# Minibinder variants against a DUF177 domain-containing protein

The target was a DUF177 domain-containing protein from Bacteroidota, and the sequence used may represent one domain of it.

Target sequence: MKGLREYVIPFIGLKNGLHHFNFEIGAPFFSHFPDSLIRECGLFVDLAFDKKERLFVLNFDISGTISTECDRCGQALDLPIHGNHTLYVKKGEQPEEEDEEEDITWIADGESELDTSEWIYEFIHLSIPVRKLHPDLADGTPGCNPDILARLGHNEDQPKDSDPRWDQLRTIIKDK

Starting binder sequence: QYRFIYKLIIKYYVRYLREVINSGGRRRRRRRRRRRRRRRRRRKRRARRDLRILRRLWRKFLQ

The predicted pose of the binder on its target:
């Protein structure tokens, strides 16, 4: 599968109602996103596309494995991820003053197709756990290489509030 | 233990700021042409989208 054309839904030829699209996502998908923080993966996306007269309801179900590095020990990690995300696409012109509710976007009345590739990209990132860690073993001990853990020392957590740039970010997020 | 989520938040934060600067510009000297209006609307839409992603990442990070 090459290029991003397969993620474009030509909805004008679809009847109203529910349609399913299935995508396999791997490194070639991410080659179209130069700043991507992930590349190697084996992901499956089930897109439930519910076409209504002036509204599309899109539900993305994401599952599979990414090849990454453990945030704790730095070693290779094949991390399973799962996510489910809903997006509403309305026909018309977006209001100038908006409460940009998280799940609503707008397309012009004259559009005949919908490119889902950027939503897939972003929802994959939203499906990655906050901490990317080797899972614990069955007995509850850390799954990382114990020699590497021993060399990392006593306290590896960083406080979330330690970077003063977060204060500026909090202001921007709160104001909007 | 939070290296990846930090990188992701910073990435979208920088993108959002860049998009806001580009769409806000020098309003007093604005020349209105259809192509400039269309590009400005696209940039505003992009900034709103990136802010939504940033908010979701931030909430996730605080949990």
């Amino acid at each position: 599968m090459k290029g991003l054309r397969e993620y474009v839904i030509p909805f004008i030829g679809l009847k109203n109602g529910l349609h399913h699209f299935n995508f396999e996502i791997g490194a070639p998908f991410f080659s179209h996103f130069p700043d991507s923080l992930i590349r190697e993966c084996g992901l499956f996306v089930d897109l439930a596309f519910d076409k209504k007269e002036r509204l599309f309801v899109l539900n993305f179900d994401i599952s599979g494995t990414i090849s990454t590095e453990c945030d704790r020990c730095g070693q290779a990690l094949d991390l399973p991820i799962h996510g489910n995300h809903t997006l509403y696409v309305k026909k018309g012109e977006q209001p100038e003053e908006e409460d940009e509710e998280e799940d609503i976007t707008w397309i012009a009345d004259g559009e005949s197709e919908l490119d889902t590739s950027e939503w897939i990209y972003e929802f994959i990132h939203l499906s990655i756990p906050v901490r990317k860690l080797h899972p614990d073993l069955a007995d509850g001990t850390p799954g990382c290489n114990p020699d590497i853990l021993a060399r990392l020392g006593h306290n590896e957590d960083q406080p979330k509030d330690s970077d003063p740039r977060w204060d500026q970010l909090r202001t921007i997020i709160k104001d909007k | 233990q939070y290296r990846f989520i930090y990188k992701l938040i910073i990435k979208y934060y920088v993108r959002y700021l860049r998009e806001v600067i580009n769409s806000g510009g020098r309003r007093r000297r604005r020349r209105r042409r259809r192509r400039r209006r269309r590009r400005r609307r696209r940039r505003k839409r992009r900034a709103r989208r990136d802010l939504r992603i940033l908010r979701r990442l931030w909430r996730k990070f605080l949990q």

All structures and binding outcomes below were estimated by computation, and none was measured.

Variant 1. When glutamine 1 to asparagine and tyrosine 12 to phenylalanine were introduced into the starting binder, predicted binding was greatly weakened. Gln1 had hydrogen-bonded to the target's Arg131 and Asp157, while Tyr12, in the binder's first helix, had rested against target Glu122. One substitution shortened an amide side chain and the other removed a hydroxyl. The variant could not be placed reliably, and the two effects could not be separated.

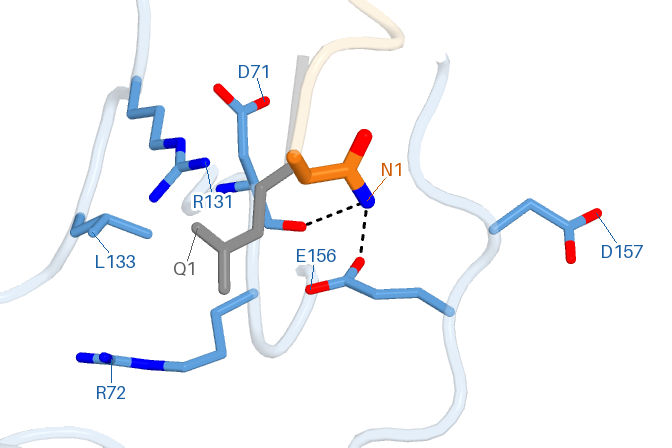
Binder glutamine 1 to asparagine near target Arg131 and Asp157, with the old side chain in gray, the new one in orange and target residues in blue. The close-ups each come from a single predicted structure, whose polar contacts are dashed; the text goes by what most predictions agree on, which may be fewer bonds.

Variant 2. The tyrosine 6 to glycine and arginine 49 to lysine variant showed sharply reduced predicted binding. Tyr6 had lain against the target's Trp166 and hydrogen-bonded to its Pro159 backbone. Arg49, in the binder's second helix, had formed a salt bridge with target Glu118 and packed on Trp119 and Glu122. Glycine removes the ring and favors helices poorly, while lysine lacks arginine's flat guanidinium group, so either could explain why no dependable complex emerged.

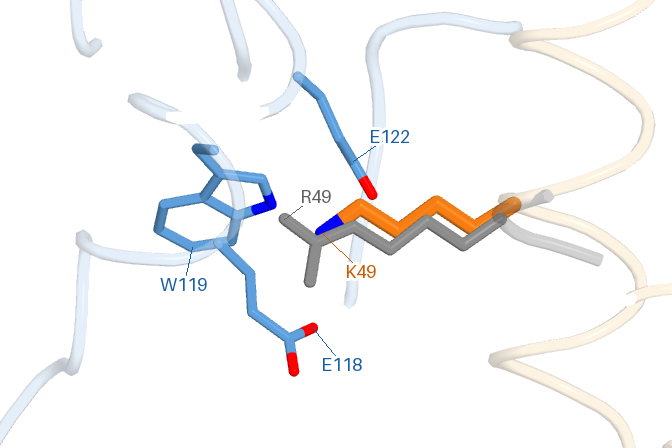
Binder arginine 49 to lysine, with target Glu118, Trp119 and Glu122.

Variant 3. Here isoleucine 5 to tyrosine and lysine 7 to methionine were examined, and predicted binding was enhanced. Tyr5 packed on the target's Val130, as isoleucine had. Lys7 had only grazed target Leu37, whereas Met7 settled against it, plausibly because an uncharged, flexible chain suits a leucine neighbor. Binder Phe61 also gained contact with target Val130, although binder Arg41 lost its salt bridge to target Glu93. The pair was carried forward as the parent sequence.

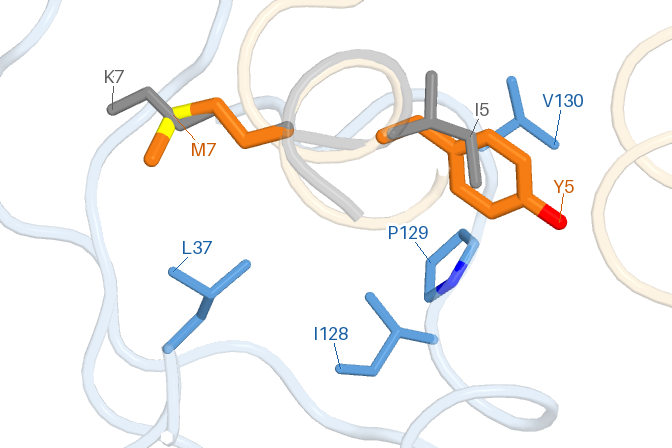
Binder isoleucine 5 to tyrosine and lysine 7 to methionine, with target Leu37 and Val130.

Variant 4. With arginine 48 to asparagine and lysine 60 to glutamine, the modelled complex stayed about as strong as before. Arg48 had only brushed the target's loop at Gln94 to Glu96, and Asn48 made no lasting contact. Lys60 had hydrogen-bonded to the backbone of target Leu126 and Ile128 and packed on Val130. Gln60 kept only the Leu126 bond, suggesting that a neutral donor could suffice here. The parent sequence was retained.

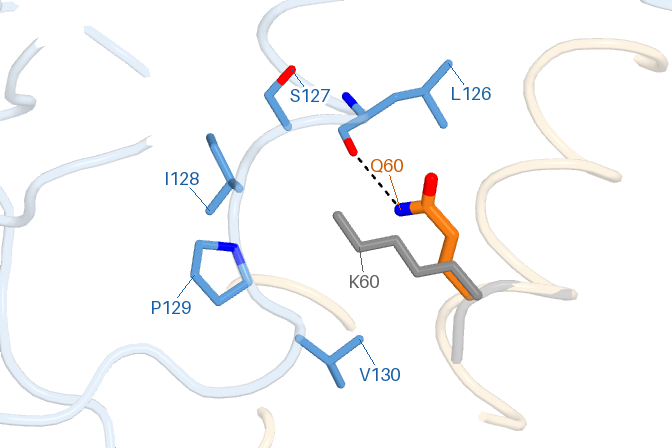
Binder lysine 60 to glutamine, with target Leu126, Ile128 and Val130.

Variant 5. When arginine 15 to histidine and lysine 44 to isoleucine were introduced into the parent sequence, predicted binding fell steeply and the binder's position became uncertain. Arg15 had made only glancing contact with the target's Tyr121, and Lys44 had no consistent partner, so direct contacts did not explain the result. Both substitutions removed positive charge facing an acidic target, which may have contributed.

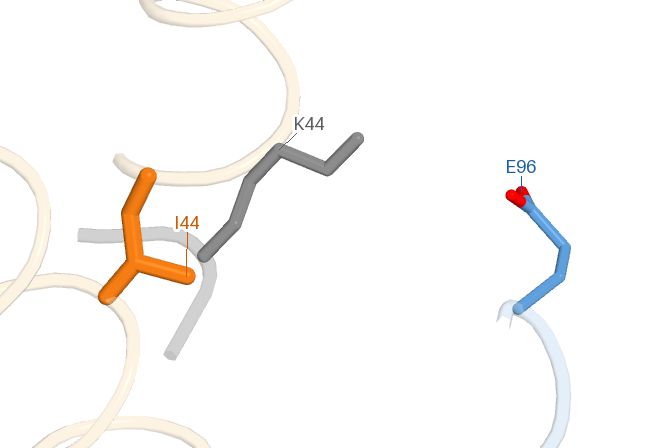
Binder lysine 44 to isoleucine, with target Glu96.

Variant 6. The leucine 8 to histidine and arginine 49 to histidine variant showed much poorer predicted binding, with no trustworthy binding mode. Leu8 had packed on the target's Leu37 and His125, and Arg49 had formed salt bridges with target Glu118 and Glu122. Histidine is more polar than leucine, and shorter than arginine and mostly uncharged, so it probably served at least one of these sites badly.

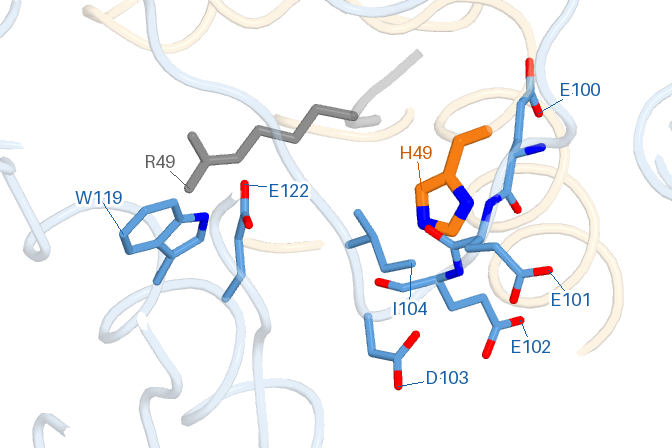
Binder arginine 49 to histidine, overlaid on the parent's pose, with target Glu102, Trp119 and Glu122.

Variant 7. Here glutamine 1 to asparagine was examined together with tryptophan 58 to isoleucine. Predicted binding was severely diminished, and the complex was left unresolved. In this parent Gln1 had simply leaned on the target's Glu156. Trp58, however, had spread across target Trp166, Leu169, Arg170 and Ile173, a largely hydrophobic helical surface. Isoleucine is far too small to cover the same area, making it the likelier cause.

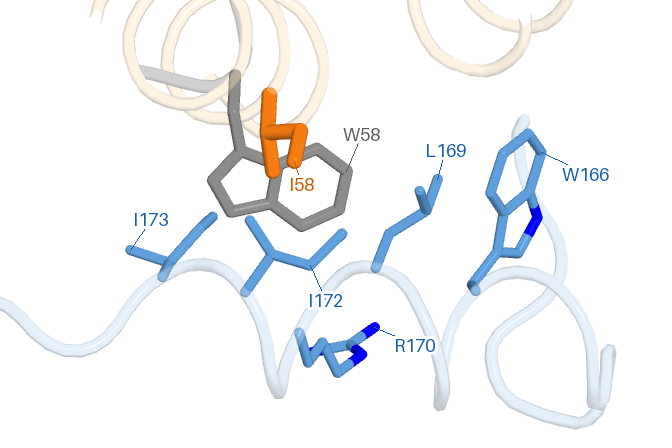
Binder tryptophan 58 to isoleucine, with target Trp166, Leu169, Arg170 and Ile173.

Variant 8. Owing to tyrosine 5 to phenylalanine and arginine 56 to lysine, the modelled complex weakened greatly and lost its defined arrangement. Tyr5 had packed on the target's Val130, while Arg56 had hydrogen-bonded to target His85 and lain against Leu126. Phenylalanine keeps the ring and lysine keeps the charge. The missing hydroxyl or guanidinium may have mattered, but the contacts did not account for so large a drop.

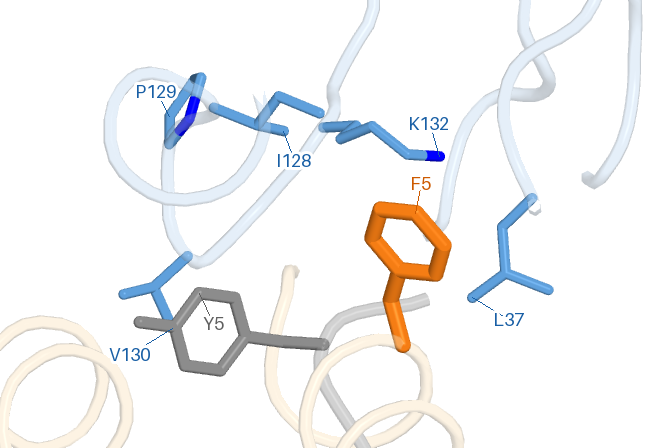
Binder tyrosine 5 to phenylalanine, overlaid on the parent's pose, with target Leu37, Ile128 and Val130.

Variant 9. When tyrosine 13 to leucine and lysine 60 to tyrosine were introduced, predicted binding was strongly weakened, and no reliable fit was found. Tyr13 had covered the target's Leu169 and Ile172, which a smaller leucine might reach less well. At position 60, both lysine and glutamine had offered a slender hydrogen-bond donor to the backbone of target Leu126. A rigid tyrosine ring may not have fitted that approach.

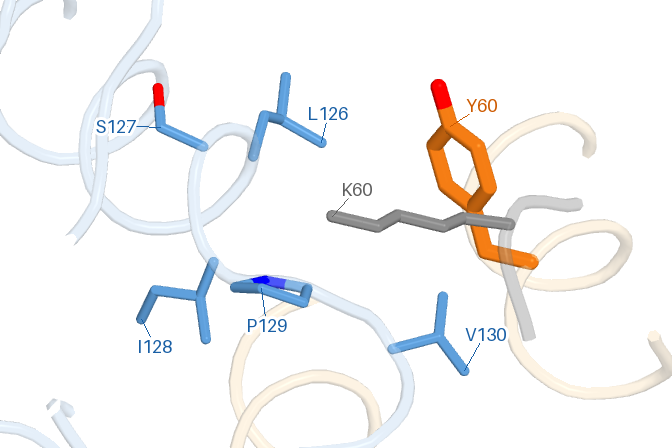
Binder lysine 60 to tyrosine, with target Leu126, Ile128 and Val130.

Variant 10. The tyrosine 12 to isoleucine and leucine 62 to phenylalanine variant showed far weaker predicted binding and could not be positioned with confidence. Tyr12 had both packed on and hydrogen-bonded to the target's His125, whereas Leu62 had only skimmed target Lys160 and Asp161. Isoleucine, like phenylalanine in variant 1, lacks the hydroxyl, so the two results were consistent with a need for tyrosine at position 12.

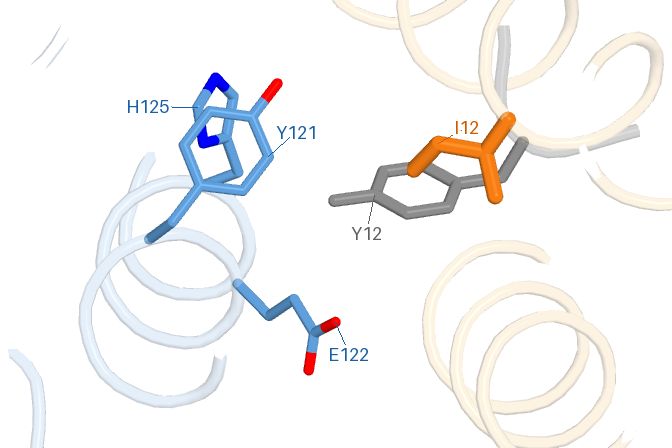
Binder tyrosine 12 to isoleucine, with target Tyr121, Glu122 and His125.

Variant 11. Here glutamine 1 to asparagine and arginine 45 to asparagine were examined, and predicted binding improved. Asn1 gave up packing on the target's Glu156 for faint contacts around Arg131 and Asp157. Arg45 had lacked a steady partner, but Asn45 hydrogen-bonded to target Gln94. Binder Arg41 also regained its salt bridge to target Glu93. The tolerance of Asn1 here cast suspicion on the accompanying substitutions in variants 1 and 7. This variant became the parent sequence.

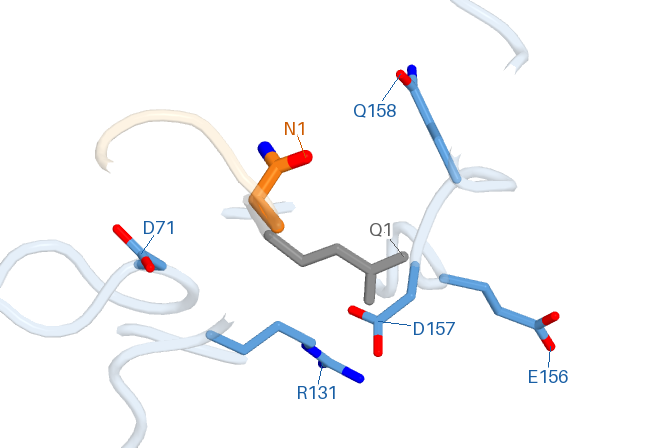
Binder glutamine 1 to asparagine, with target Asp71, Arg131, Glu156 and Asp157.

Variant 12. Owing to phenylalanine 4 to leucine and leucine 51 to valine, the predicted complex became much weaker, with no settled orientation. Phe4 had nestled among the target's Leu37, Ile128 and Lys132, and Leu51 had touched target Lys176. Both replacements were hydrophobic but smaller, and valine is also less suited to a helix. Poorer packing was a possible cause, although it could not be assigned to either site.

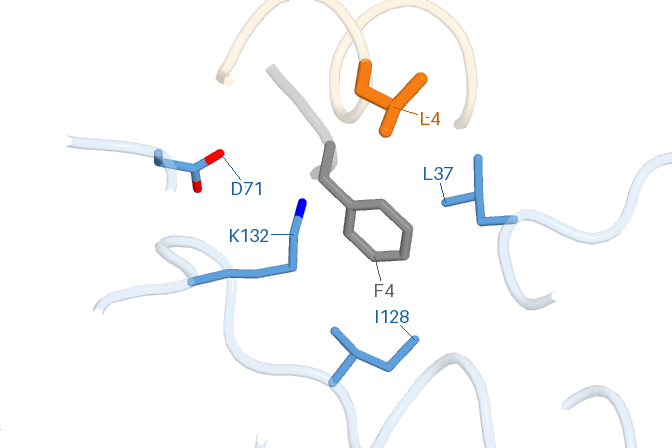
Binder phenylalanine 4 to leucine, with target Leu37, Ile128 and Lys132.

Variant 13. When isoleucine 9 to leucine and phenylalanine 61 to leucine were introduced into the parent sequence, predicted binding dropped sharply. Leu9 still packed on the target's Trp166. Phe61 had packed on target Val130, Lys160 and Trp166 and formed a backbone hydrogen bond with Lys160, yet Leu61 held none of these contacts. This pointed to the aromatic ring as an anchor for the binder's C-terminal end, though contacts shifted elsewhere too.

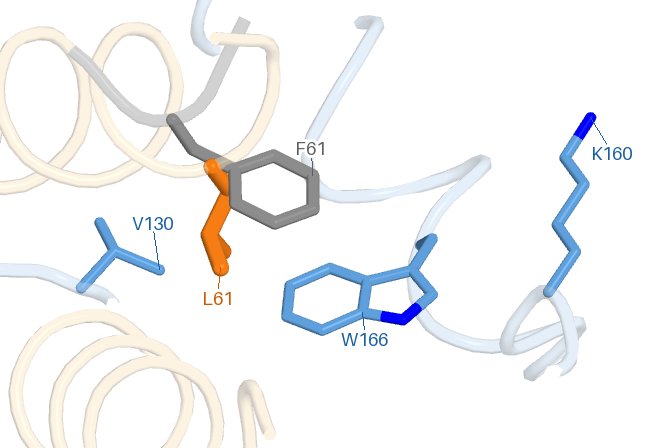
Binder phenylalanine 61 to leucine, with target Val130, Lys160 and Trp166.

Variant 14. The phenylalanine 4 to aspartate and leucine 51 to alanine variant showed reduced predicted binding. Asp4 traded the ring's hydrophobic packing for a salt bridge with the target's Lys132, while sitting near the like charge of Asp71. Ala51 no longer reached target Lys176, and binder Tyr12 lost its hydrogen bond to target His125. The contacts did not explain why the loss was milder than with the more conservative substitutions of variant 12.

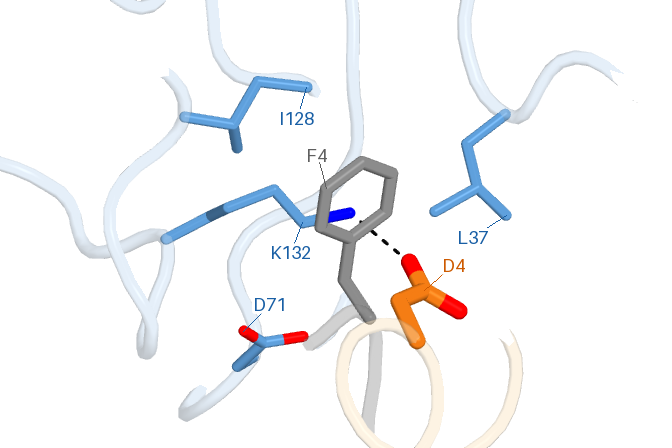
Binder phenylalanine 4 to aspartate, with target Leu37, Asp71, Ile128 and Lys132.

Variant 15. Here leucine 8 to glutamine and leucine 57 to glutamine were examined. Predicted binding was greatly diminished, and no convincing complex formed. Leu8 had lain against the target's Leu37 and His125, and Leu57 against target Leu126. Burying polar amides against these leucines would probably be costly, which agreed with the result for histidine at position 8.

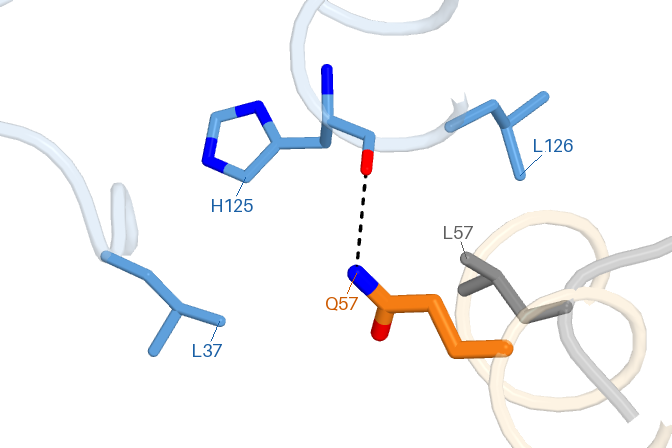
Binder leucine 57 to glutamine, with target Leu37, His125 and Leu126.

Variant 16. Owing to isoleucine 53 to valine and lysine 60 to glutamine, the modelled complex weakened drastically and its geometry became unreliable. Ile53 had packed on the target's Glu122, and Lys60 had kept its hydrogen bonds to the target backbone. Because Gln60 was tolerated in variant 4, the shorter valine was a suspect, but the different parent or the combination could also have been responsible.

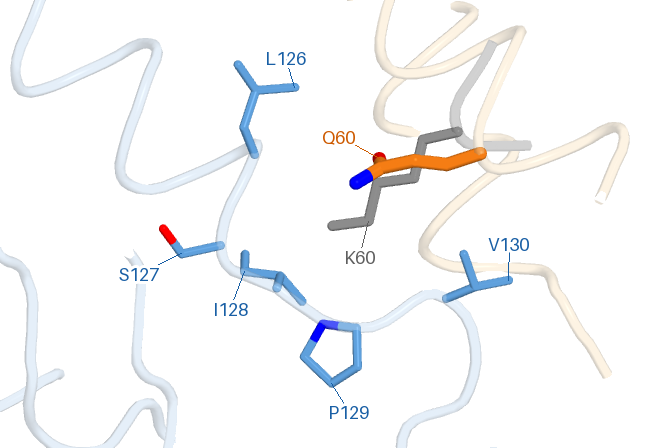
Binder lysine 60 to glutamine, with target Leu126, Ser127, Ile128 and Val130.

Variant 17. When lysine 11 to histidine and arginine 42 to isoleucine were introduced, predicted binding was improved. Lys11 had hydrogen-bonded to the target's Tyr121 and Asp35 backbone. His11 kept the Tyr121 bond and packed on Asp35, a dual role suited to its polar ring. Position 42 had no steady target contact before or after. Binder Arg48 and Arg52 gained salt bridges to target Glu100, which may have helped, while binder Arg56 lost its links to target His85 and Asp103. Both substitutions entered the parent sequence.

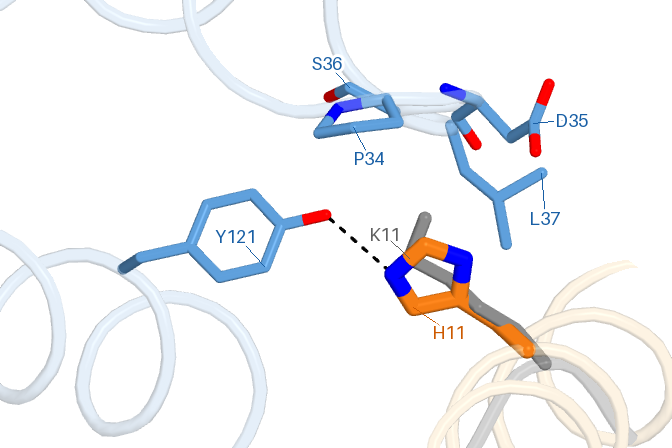
Binder lysine 11 to histidine, with target Asp35 and Tyr121.

Variant 18. The arginine 48 to lysine and arginine 49 to glutamate variant showed much lower predicted binding and no credible placement. Arg48 had hydrogen-bonded to the backbone of the target's Glu96 and paired with Glu100, while Arg49 had packed on target Glu122. Lys48 preserved the charge, but Glu49 put an acid beside acidic target residues. Repulsion was plausible, though the earlier lysine and histidine variants suggested that losing Arg49 was itself harmful.

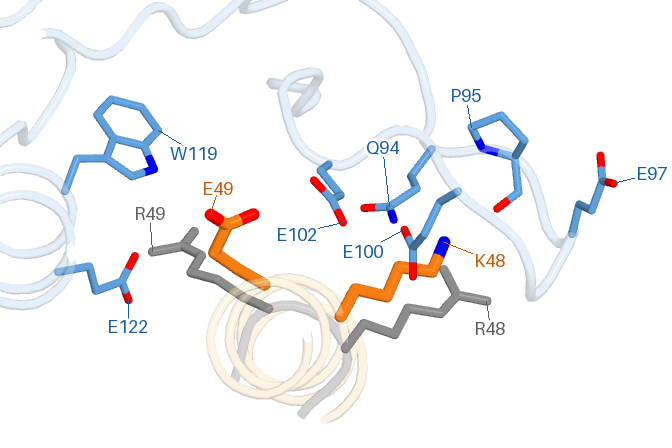
Binder arginine 48 to lysine and arginine 49 to glutamate, overlaid on the parent's pose, with target Glu100, Glu102 and Glu122.

Variant 19. Here tryptophan 58 to isoleucine and lysine 60 to glutamine were examined. Predicted binding was heavily diminished, leaving the binder's position in doubt. Trp58 had still covered the target's surface from Trp166 to Ile173, and Lys60 had still bonded to target Leu126 and Ile128. Ile58 had now accompanied a large loss alongside two different substitutions, each tolerated elsewhere, which strengthened the case for tryptophan.

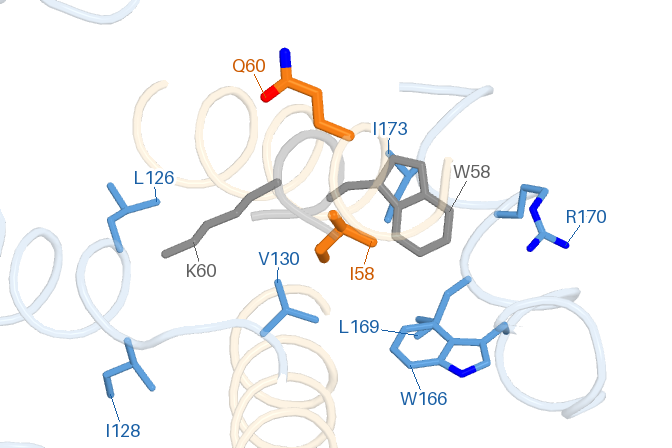
Binder tryptophan 58 to isoleucine and lysine 60 to glutamine, overlaid on the parent's pose, with target Leu126, Ile128, Trp166 and Ile173.

Variant 17 was the best design overall. It carried Asn1, Tyr5, Met7, His11, Ile42 and Asn45, had a confidently modelled interface and was predicted to bind far better than the starting design.

Final binder sequence: NYRFYYMLIIHYYVRYLREVINSGGRRRRRRRRRRRRRRRRIRKNRARRDLRILRRLWRKFLQ

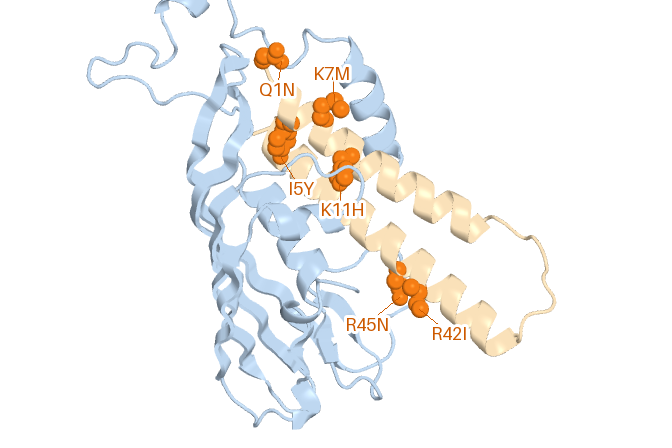
The final complex, with the target in pale blue, the binder in pale orange and side chains that differ from the start as orange spheres.

The predictions favored a binder that covered the target's hydrophobic surfaces with large side chains, although the paired substitutions left each position's role an inference. Binder Trp58 and Phe61 flanked target Trp166, with Tyr6, Ile9 and Tyr13 extending the coverage toward target Leu169 and Ile172. Binder Phe4, Met7 and Leu8 gathered around target Leu37, while Tyr5 met target Val130 and Leu57 met target Leu126.

At the polar sites, the predictions favored binder His11 against target Tyr121, Tyr12 against target His125, and a slender donor at position 60, preferably lysine, for the target backbone. Arginines at binder positions 15, 48, 49 and 52 suited the acidic region around target Glu100, Glu118 and Glu122, whereas those at 42 and 45, which lacked steady partners, were replaceable. The changes to avoid, by these predictions, were smaller side chains at 4, 58 and 61, polar ones at 8 and 57, loss of the Tyr12 hydroxyl and replacement of Arg49, even by lysine.